The target is prefoldin subunit 4 from Miridae.

Target sequence: MTTIKSPEGDTEVNVLLEDQKKINRFARLHAKNDEISQEINDKKNELKNLDDAIDEMELMDDDEEVPFVVGESHIFETAATAKENIENIKKKVLDSIGDLQKTIDEQNAEMSNLKAELYAKFGNNINLEKED

Starting antibody Fv, with each chain numbered sequentially: VH: QVQLQQSDAELVKPGASVKISCKASGYTFTQYRLHWAKQKPEQGLEWIGYIDPKKGKMKYNEKFKGKATLTADKSSSTAYMQLNSLTSEDSAVYFCKRNHIDHWGQGTTLTVSS VL: DIQMTQSPASLSVSVGETVTITCRASENSSYNVAWYQQKQGKSPQLLVYAAIVLADGVPSRFSGSGSGTQYSLKINSLQSEDFGSYYCQHALHGQYTFGGGTRLEIK

Computed backbone of the complex, before any changes:
Amino acid sequence: MTTIKSPEGDTEVNVLLEDQKKINRFARLHAKNDEISQEINDKKNELKNLDDAIDEMELMDDDEEVPFVVGESHIFETAATAKENIENIKKKVLDSIGDLQKTIDEQNAEMSNLKAELYAKFGNNINLEKED
Amino acid sequence: QVQLQQSDAELVKPGASVKISCKASGYTFTQYRLHWAKQKPEQGLEWIGYIDPKKGKMKYNEKFKGKATLTADKSSSTAYMQLNSLTSEDSAVYFCKRNHIDHWGQGTTLTVSS
Amino acid sequence: DIQMTQSPASLSVSVGETVTITCRASENSSYNVAWYQQKQGKSPQLLVYAAIVLADGVPSRFSGSGSGTQYSLKINSLQSEDFGSYYCQHALHGQYTFGGGTRLEIK
């Protein structure tokens, strides 16, 4: 929640249009960070499931067949091929987590800059801290 | 709460055998492989092997084939590692570890002394 | 078997500094790298898995990075509880190889 108070005195602290744009940008980045954080958590759960699948397949003979879903059809692959396919999926999930984390890092840096600018101008008259 | 409780420290003579236990609790024992690792004093970690308690299948580091034998007892949720033909080079702390993420036993110190 | 060459073997640093520990795999590890912290007399504890994913409960000052054959653990703004030994591990396709370790000491 963002609140602003304008103290009376020799110089008034007014909320300019540019200040309101910064406040709106901060709030938008905060909401996007929450969405991205949830997506990262979902992908971490997917990694756990992929690792469990690989663990089960490492103890199979390489030529044992397992069902593999392609669209709505099932085909049978060897355990060796299925492990390789799961590892490829795992790599894509990790690449996605890396990209998402890079985006969060960039947005946090911008949020920190915006926070510093707004606190420098408005001091204790605004609150940009995350609520629990 | 996941726990891996290892057996007590052992002091044994060269040439003997020892069997170290790792009792699992707080999870379904047969869902995860159990790994074993060796750490000599002031040295790094070495992977010994794992056992799949569900199927009774094992995989060993080649360095430890013939030295270590891994077994598991599903009824007691306990894994075992037997070490044969002990020498002073086998003096180390031995850890069991669950395969998924991070649960280690507390370690079992083995001292092989003449 | 894949080998993990970890460096440096030891570091002497002060609280508040930033530290980077590296592991080079002899072949492509495909992100199958974990990082562990071990305090003297204790079991190792997982910090990072899958090269880049922070384990639950690990402070955000720890981070993992890398791909292919080059992997790193970074510790920002060291705390007094961070001193100890650190190990990387490759774990893929029946190969489970630890790096030689890095001892992190107070300067």

All structures and effects on binding described here are computed predictions, not measurements.

## Variant 1

Light-chain Tyr31Phe/Tyr96Leu is predicted to bind less well than the starting design. Tyr31, in CDR-L1, lies against target Lys91 and Leu94 and hydrogen-bonds to Asp95, a bond phenylalanine cannot make. Tyr96, in CDR-L3, has no steady contact. The variant yields no reliable pose, so neither replacement can be singled out.

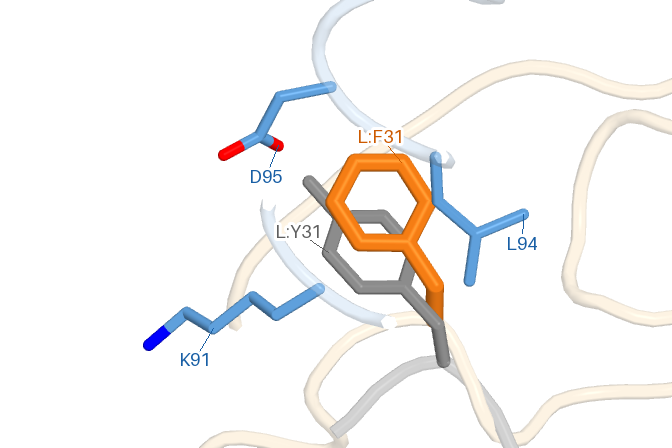
Light-chain Tyr31Phe with target Lys91, Leu94 and Asp95, showing the old side chain in gray, the new in orange and target residues in blue. Only one of the repeated predictions is pictured each time, with dashes for its possible hydrogen bonds; some don't hold up in repeat predictions, and the text doesn't count them.

## Variant 2

Light-chain Val53Ile/Ala55Glu is predicted to enhance affinity. In CDR-L2, Val53 rests only on target Lys44, whereas the longer isoleucine also reaches Leu47, Leu94 and Ile97. Position 55 makes no steady contact before or after, so fuller hydrophobic packing is the likely explanation. Although heavy-chain Asn99 loses its hydrogen bond to target Asp55, both replacements are carried forward.

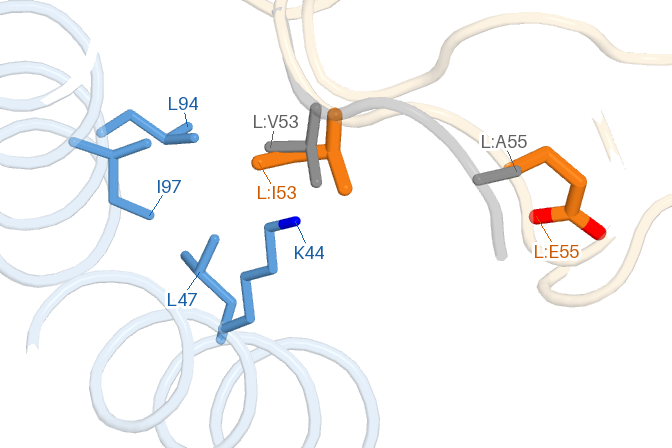
Light-chain Val53Ile/Ala55Glu with target Lys44, Leu47, Leu94 and Ile97.

## Variant 3

After heavy-chain Tyr32Lys/Arg33Gln, the modelled binder holds the target about as tightly as the best design so far. In CDR-H1, Gln33 gives up arginine's salt bridge to target Glu58 and rests against Asp55. Lys32 forms a salt bridge with target Asp52, where tyrosine only grazed Asp55. The pose shifts, and gains may offset losses. The pair is not kept.

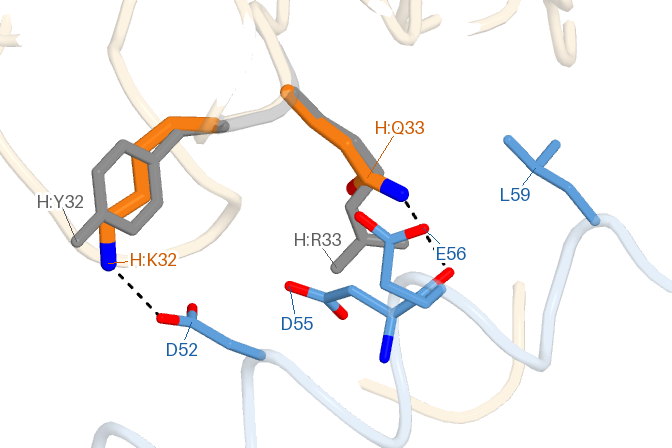
Heavy-chain Tyr32Lys/Arg33Gln with target Asp52, Asp55, Glu56 and Leu59, the old binder superimposed on the new pose.

## Variant 4

Heavy-chain Tyr32Arg with light-chain Ile53Lys makes the binder far less sticky in the prediction, and is discarded. No dependable pose emerges. Lysine would put a charge where Ile53 meets target Leu47, Leu94 and Ile97, beside the like-charged Lys44. That is a plausible cause, though Arg32 may contribute.

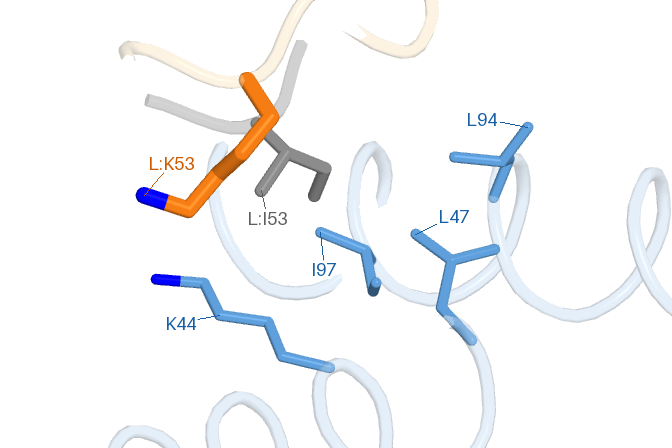
Light-chain Ile53Lys with target Lys44, Leu47, Leu94 and Ile97.

## Variant 5

Between light-chain Tyr31Trp/Ile52Ser and the best design so far, neither is the better predicted binder. Trp31 still covers target Lys91 and Leu94 but loses Asp95. Ser52 gives up isoleucine's packing against target Leu94 and Ile97 and the backbone hydrogen bond to Gln101. The pose moves, and heavy-chain Arg33 trades target Glu58 for Asp52 and Asp55, which may compensate. Neither replacement is retained.

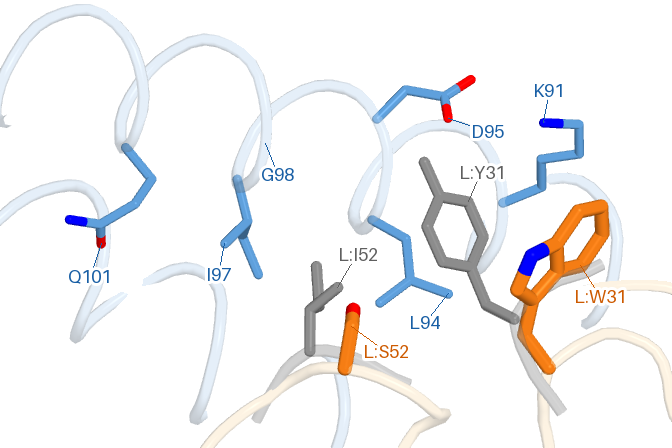
Light-chain Tyr31Trp/Ile52Ser with target Lys91, Leu94, Asp95, Ile97, Gly98 and Gln101.

## Variant 6

Heavy-chain His100Asn with light-chain Asn32Trp sharply reduces predicted affinity and is dropped. His100, in CDR-H3, sits against target Asp51, Asp52 and Asp55, hydrogen-bonding to Asp52 and Asp55. The smaller asparagine keeps only the bond to Asp52. Trp32 gains packing against target Asp51, Ile54 and Lys90, but light-chain Tyr31 no longer rests on target Asp95. Thinner coverage of the aspartates or the bulk of tryptophan could be responsible.

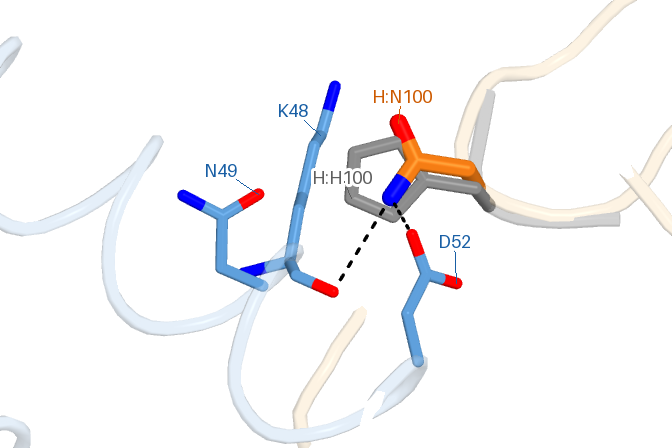
Heavy-chain His100Asn with target Lys48, Asn49 and Asp52, the old binder superimposed on the new pose.

## Variant 7

With light-chain Ser30Thr/Tyr31Trp, the binder is expected to grip more loosely than the best design so far, which stands. Thr30 merely brushes target Glu87. Trp31 again keeps target Lys91 and Leu94 while losing Asp95, and light-chain Ala50 slips off target Leu94. Tryptophan was tolerated in variant 5, so its effect may depend on the accompanying replacement.

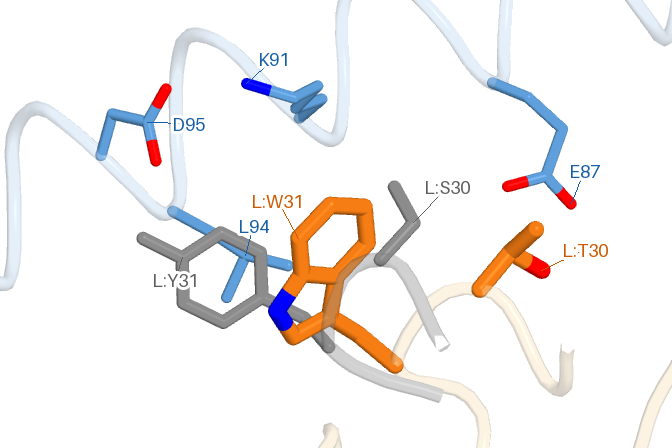
Light-chain Ser30Thr/Tyr31Trp with target Glu87, Lys91, Leu94 and Asp95.

## Variant 8

Heavy-chain Asp52Thr with light-chain His93Leu leaves the binder no more or less sticky in the prediction. Asp52, in CDR-H2, rests on target Leu59, and His93, in CDR-L3, hydrogen-bonds to target Glu58. Neither new side chain makes steady contact. Heavy-chain Lys57 and Asn99 gain polar links to target Asp62 and Asp55, respectively, perhaps making up the difference. The pair is set aside.

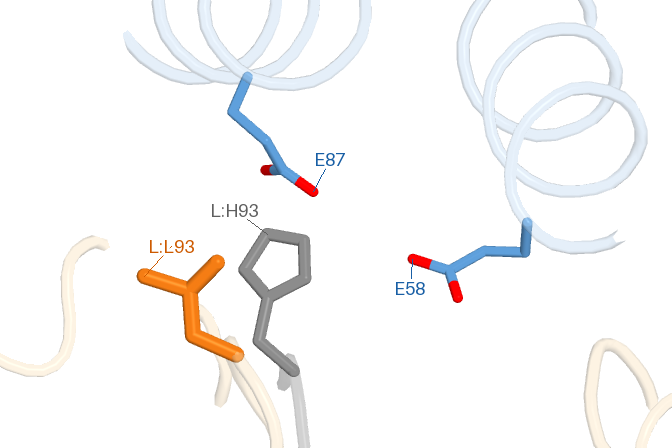
Light-chain His93Leu with target Glu58 and Glu87.

## Variant 9

Compared with light-chain Tyr31Asn/Asn32Tyr, the best design so far is by a wide margin the better predicted binder. Moving the aromatic ring along by one position lets Tyr32 lean on target Lys90, but Asn31 loses tyrosine's hold on Lys91, Leu94 and Asp95. The pose shifts, and heavy-chain His100 stops packing against target Asp55. A ring at 32 apparently cannot stand in for one at 31.

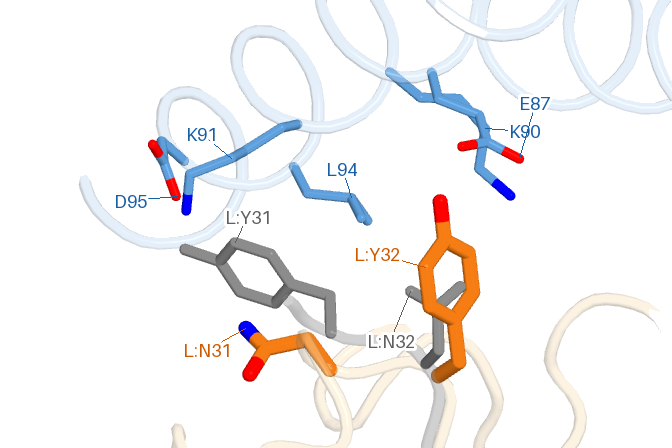
Light-chain Tyr31Asn/Asn32Tyr with target Glu87, Lys90, Lys91, Leu94 and Asp95.

## Variant 10

Heavy-chain Arg33Ala/His100Tyr is predicted to be affinity-neutral and is not kept. Ala33 loses the salt bridge to target Glu58 and only skims Leu59. Tyr100 stays against target Asp51 and Asp55 without histidine's hydrogen bonds. The contacts do not explain why these losses cost so little, but as in variant 3, Arg33 appears replaceable.

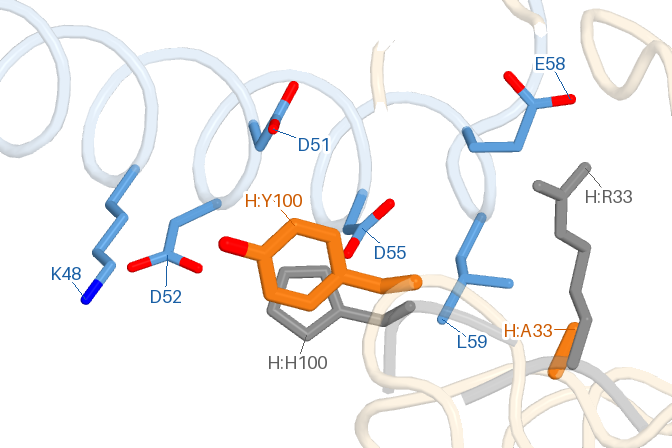
Heavy-chain Arg33Ala/His100Tyr with target Lys48, Asp51, Asp52, Asp55, Glu58 and Leu59.

## Variant 11

After heavy-chain Asn99Tyr with light-chain Tyr31Val, the modelled hold is looser than that of the best design so far, which stays. Position 99, in CDR-H3, only grazes target Asp55 with either side chain. Val31 retains target Leu94 but no longer reaches Lys91 or Asp95, and the pose shifts. The shorter reach at 31 is the likelier cause.

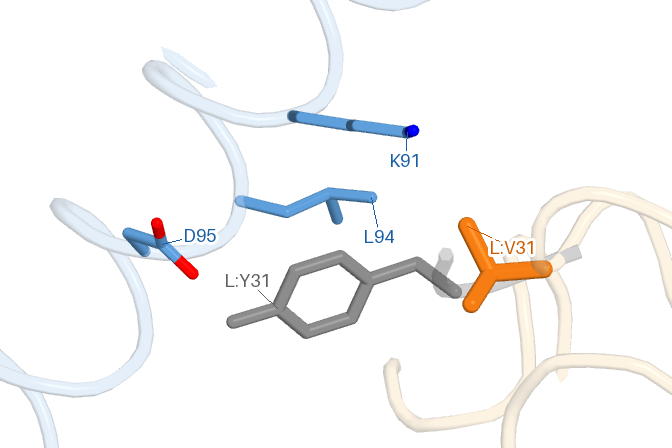
Light-chain Tyr31Val with target Lys91, Leu94 and Asp95.

## Variant 12

Heavy-chain Thr30Ile/Asp52Ile leaves predicted stickiness about the same and is not adopted. Position 30, in CDR-H1, has only glancing contact with target Leu59 either way. Ile52 loses aspartate's contact with that leucine and just brushes target Glu58. Adding hydrophobic side chains near a leucine seems to offer little when they do not settle against it.

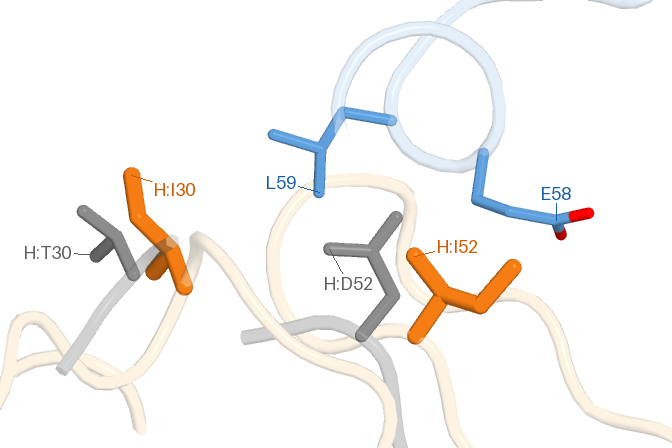
Heavy-chain Thr30Ile/Asp52Ile with target Glu58 and Leu59.

## Variant 13

Heavy-chain His100Arg with light-chain Leu92Arg gives a better predicted binder than the best design so far. Arg100 still lies against target Asp51 and Asp55, and turns histidine's hydrogen bonds to Asp52 and Asp55 into salt bridges. A long, positive side chain suits this acidic stretch of helix and probably explains the gain. Arg92, in CDR-L3, only grazes target Glu87, as leucine did, though its charge may help. Both are carried forward.

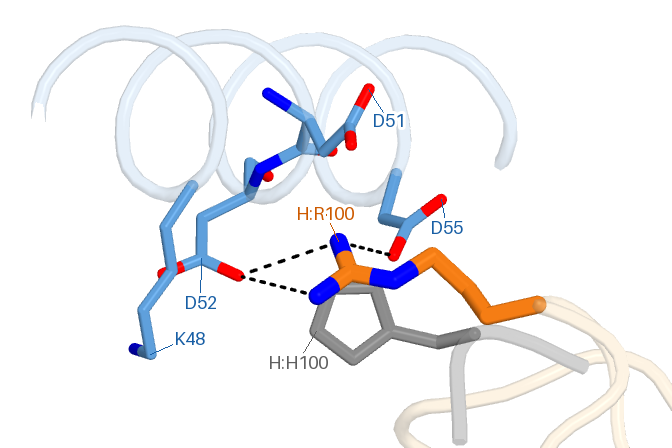
Heavy-chain His100Arg with target Lys48, Asp51, Asp52 and Asp55.

## Variant 14

Heavy-chain Ile101Tyr with light-chain Ala91Tyr is predicted to enhance affinity. Neither original CDR3 residue has a steady contact, and the tyrosines only lightly touch the target, Tyr101 at Asp51 and Tyr91 at Lys90. The benefit may be indirect, with the rings repositioning their neighbors. Heavy-chain Arg100 switches a salt bridge from target Asp52 to Asp51. New hydrogen bonds join heavy-chain Arg33 to the backbone of target Asp55, and light-chain Asn32 to target Glu87. Both replacements are kept.

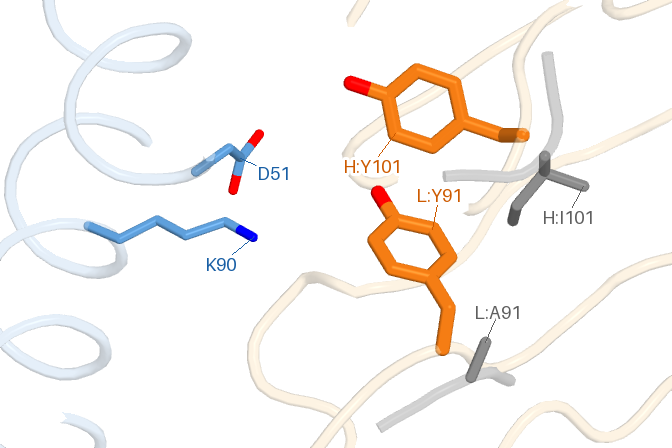
Heavy-chain Ile101Tyr and light-chain Ala91Tyr with target Asp51 and Lys90.

## Variant 15

With light-chain Tyr31Asp/Tyr49Lys, the binder is expected to hold far more loosely than the best design so far. Asp31 keeps only target Leu94 and brings a negative charge near Asp95. In the framework, Tyr49 skims target Lys44 and Leu47, whereas Lys49 rests on Lys48 and pairs with Asp52. The pose shifts, and heavy-chain Arg100 loses target Asp51. The new salt bridge seems a poor trade, and the pair is discarded.

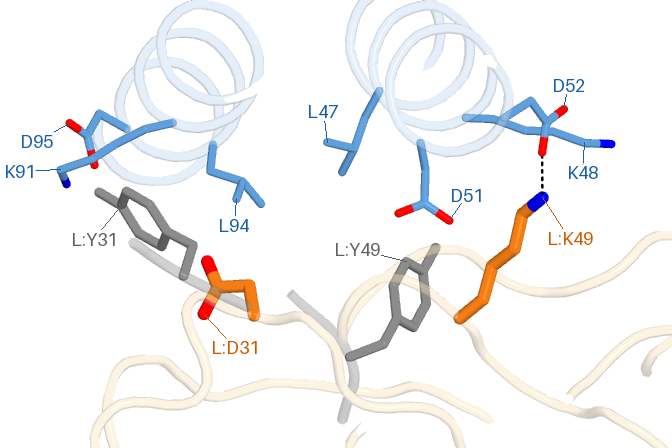
Light-chain Tyr31Asp/Tyr49Lys with target Leu47, Lys48, Asp51, Asp52, Lys91, Leu94 and Asp95.

## Variant 16

Light-chain Ser30Tyr/Tyr96Phe renders the binder less sticky in the prediction and is not kept. Tyr30 settles against target Lys91, which serine only brushed. Tyr96, however, now hydrogen-bonds to target Glu58 in the best design so far, and phenylalanine lacks the hydroxyl to do so. That loss may outweigh the added packing.

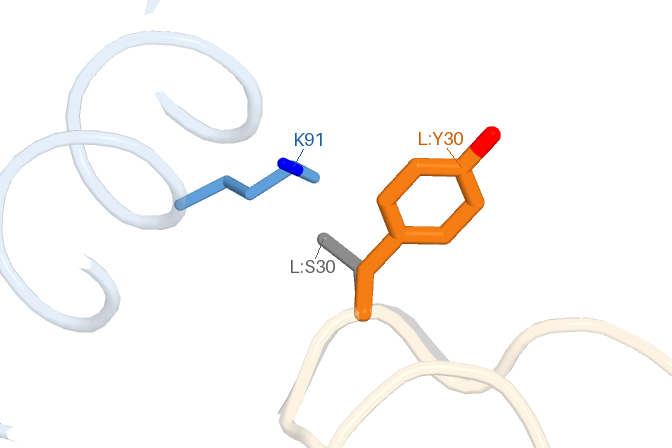
Light-chain Ser30Tyr with target Lys91.

## What the target wants

The best design overall is variant 14, combining heavy-chain His100Arg/Ile101Tyr with light-chain Val53Ile/Ala55Glu/Ala91Tyr/Leu92Arg. It is predicted to bind far better than the starting design, with a confidently modelled interface.

Final sequence: VH: QVQLQQSDAELVKPGASVKISCKASGYTFTQYRLHWAKQKPEQGLEWIGYIDPKKGKMKYNEKFKGKATLTADKSSSTAYMQLNSLTSEDSAVYFCKRNRYDHWGQGTTLTVSS VL: DIQMTQSPASLSVSVGETVTITCRASENSSYNVAWYQQKQGKSPQLLVYAAIILEDGVPSRFSGSGSGTQYSLKINSLQSEDFGSYYCQHYRHGQYTFGGGTRLEIK

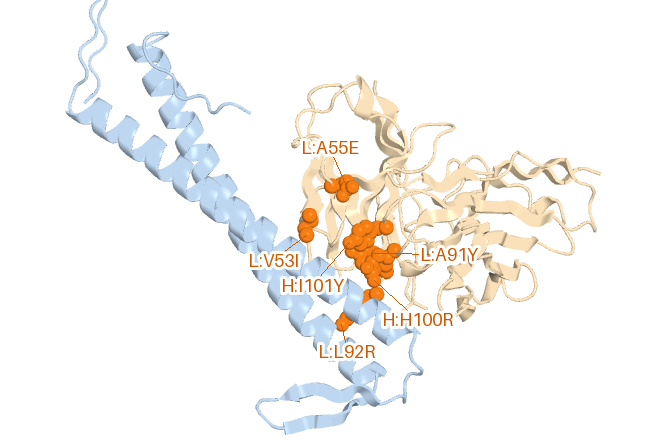
The final complex, with the target in pale blue, the binder in pale orange and side chains that differ from the start as orange spheres.

The predictions favor a binder that matches both the hydrophobic and acidic surfaces of the target's helices, although paired replacements leave individual contributions uncertain. The patch around target Leu94 and Ile97 suits nonpolar side chains: light-chain Ala50, Ile52 and especially Ile53. Beside it, light-chain position 31 favors tyrosine, whose ring covers target Lys91 and Leu94 while its hydroxyl can bond to Asp95. No variant replacing it is an improvement.

The acidic surfaces favor positive charges and hydrogen-bond donors. In the final model, heavy-chain Arg100 pairs with target Asp51 and Asp55, and light-chain Arg92 now pairs with target Glu84 and Glu87. Light-chain Asn32 bonds to target Glu87 and Lys90, and light-chain Tyr96 to target Glu58. Tyrosines at heavy-chain 101 and light-chain 91 may support this network, while heavy-chain Arg33 and Asp52 and light-chain His93 make contacts but appear more dispensable.

The predictions argue against small or acidic residues at light-chain 31, lysine at light-chain 53, large aromatics at light-chain 32, removing the hydroxyl at light-chain 96, and shortening heavy-chain 100 to asparagine.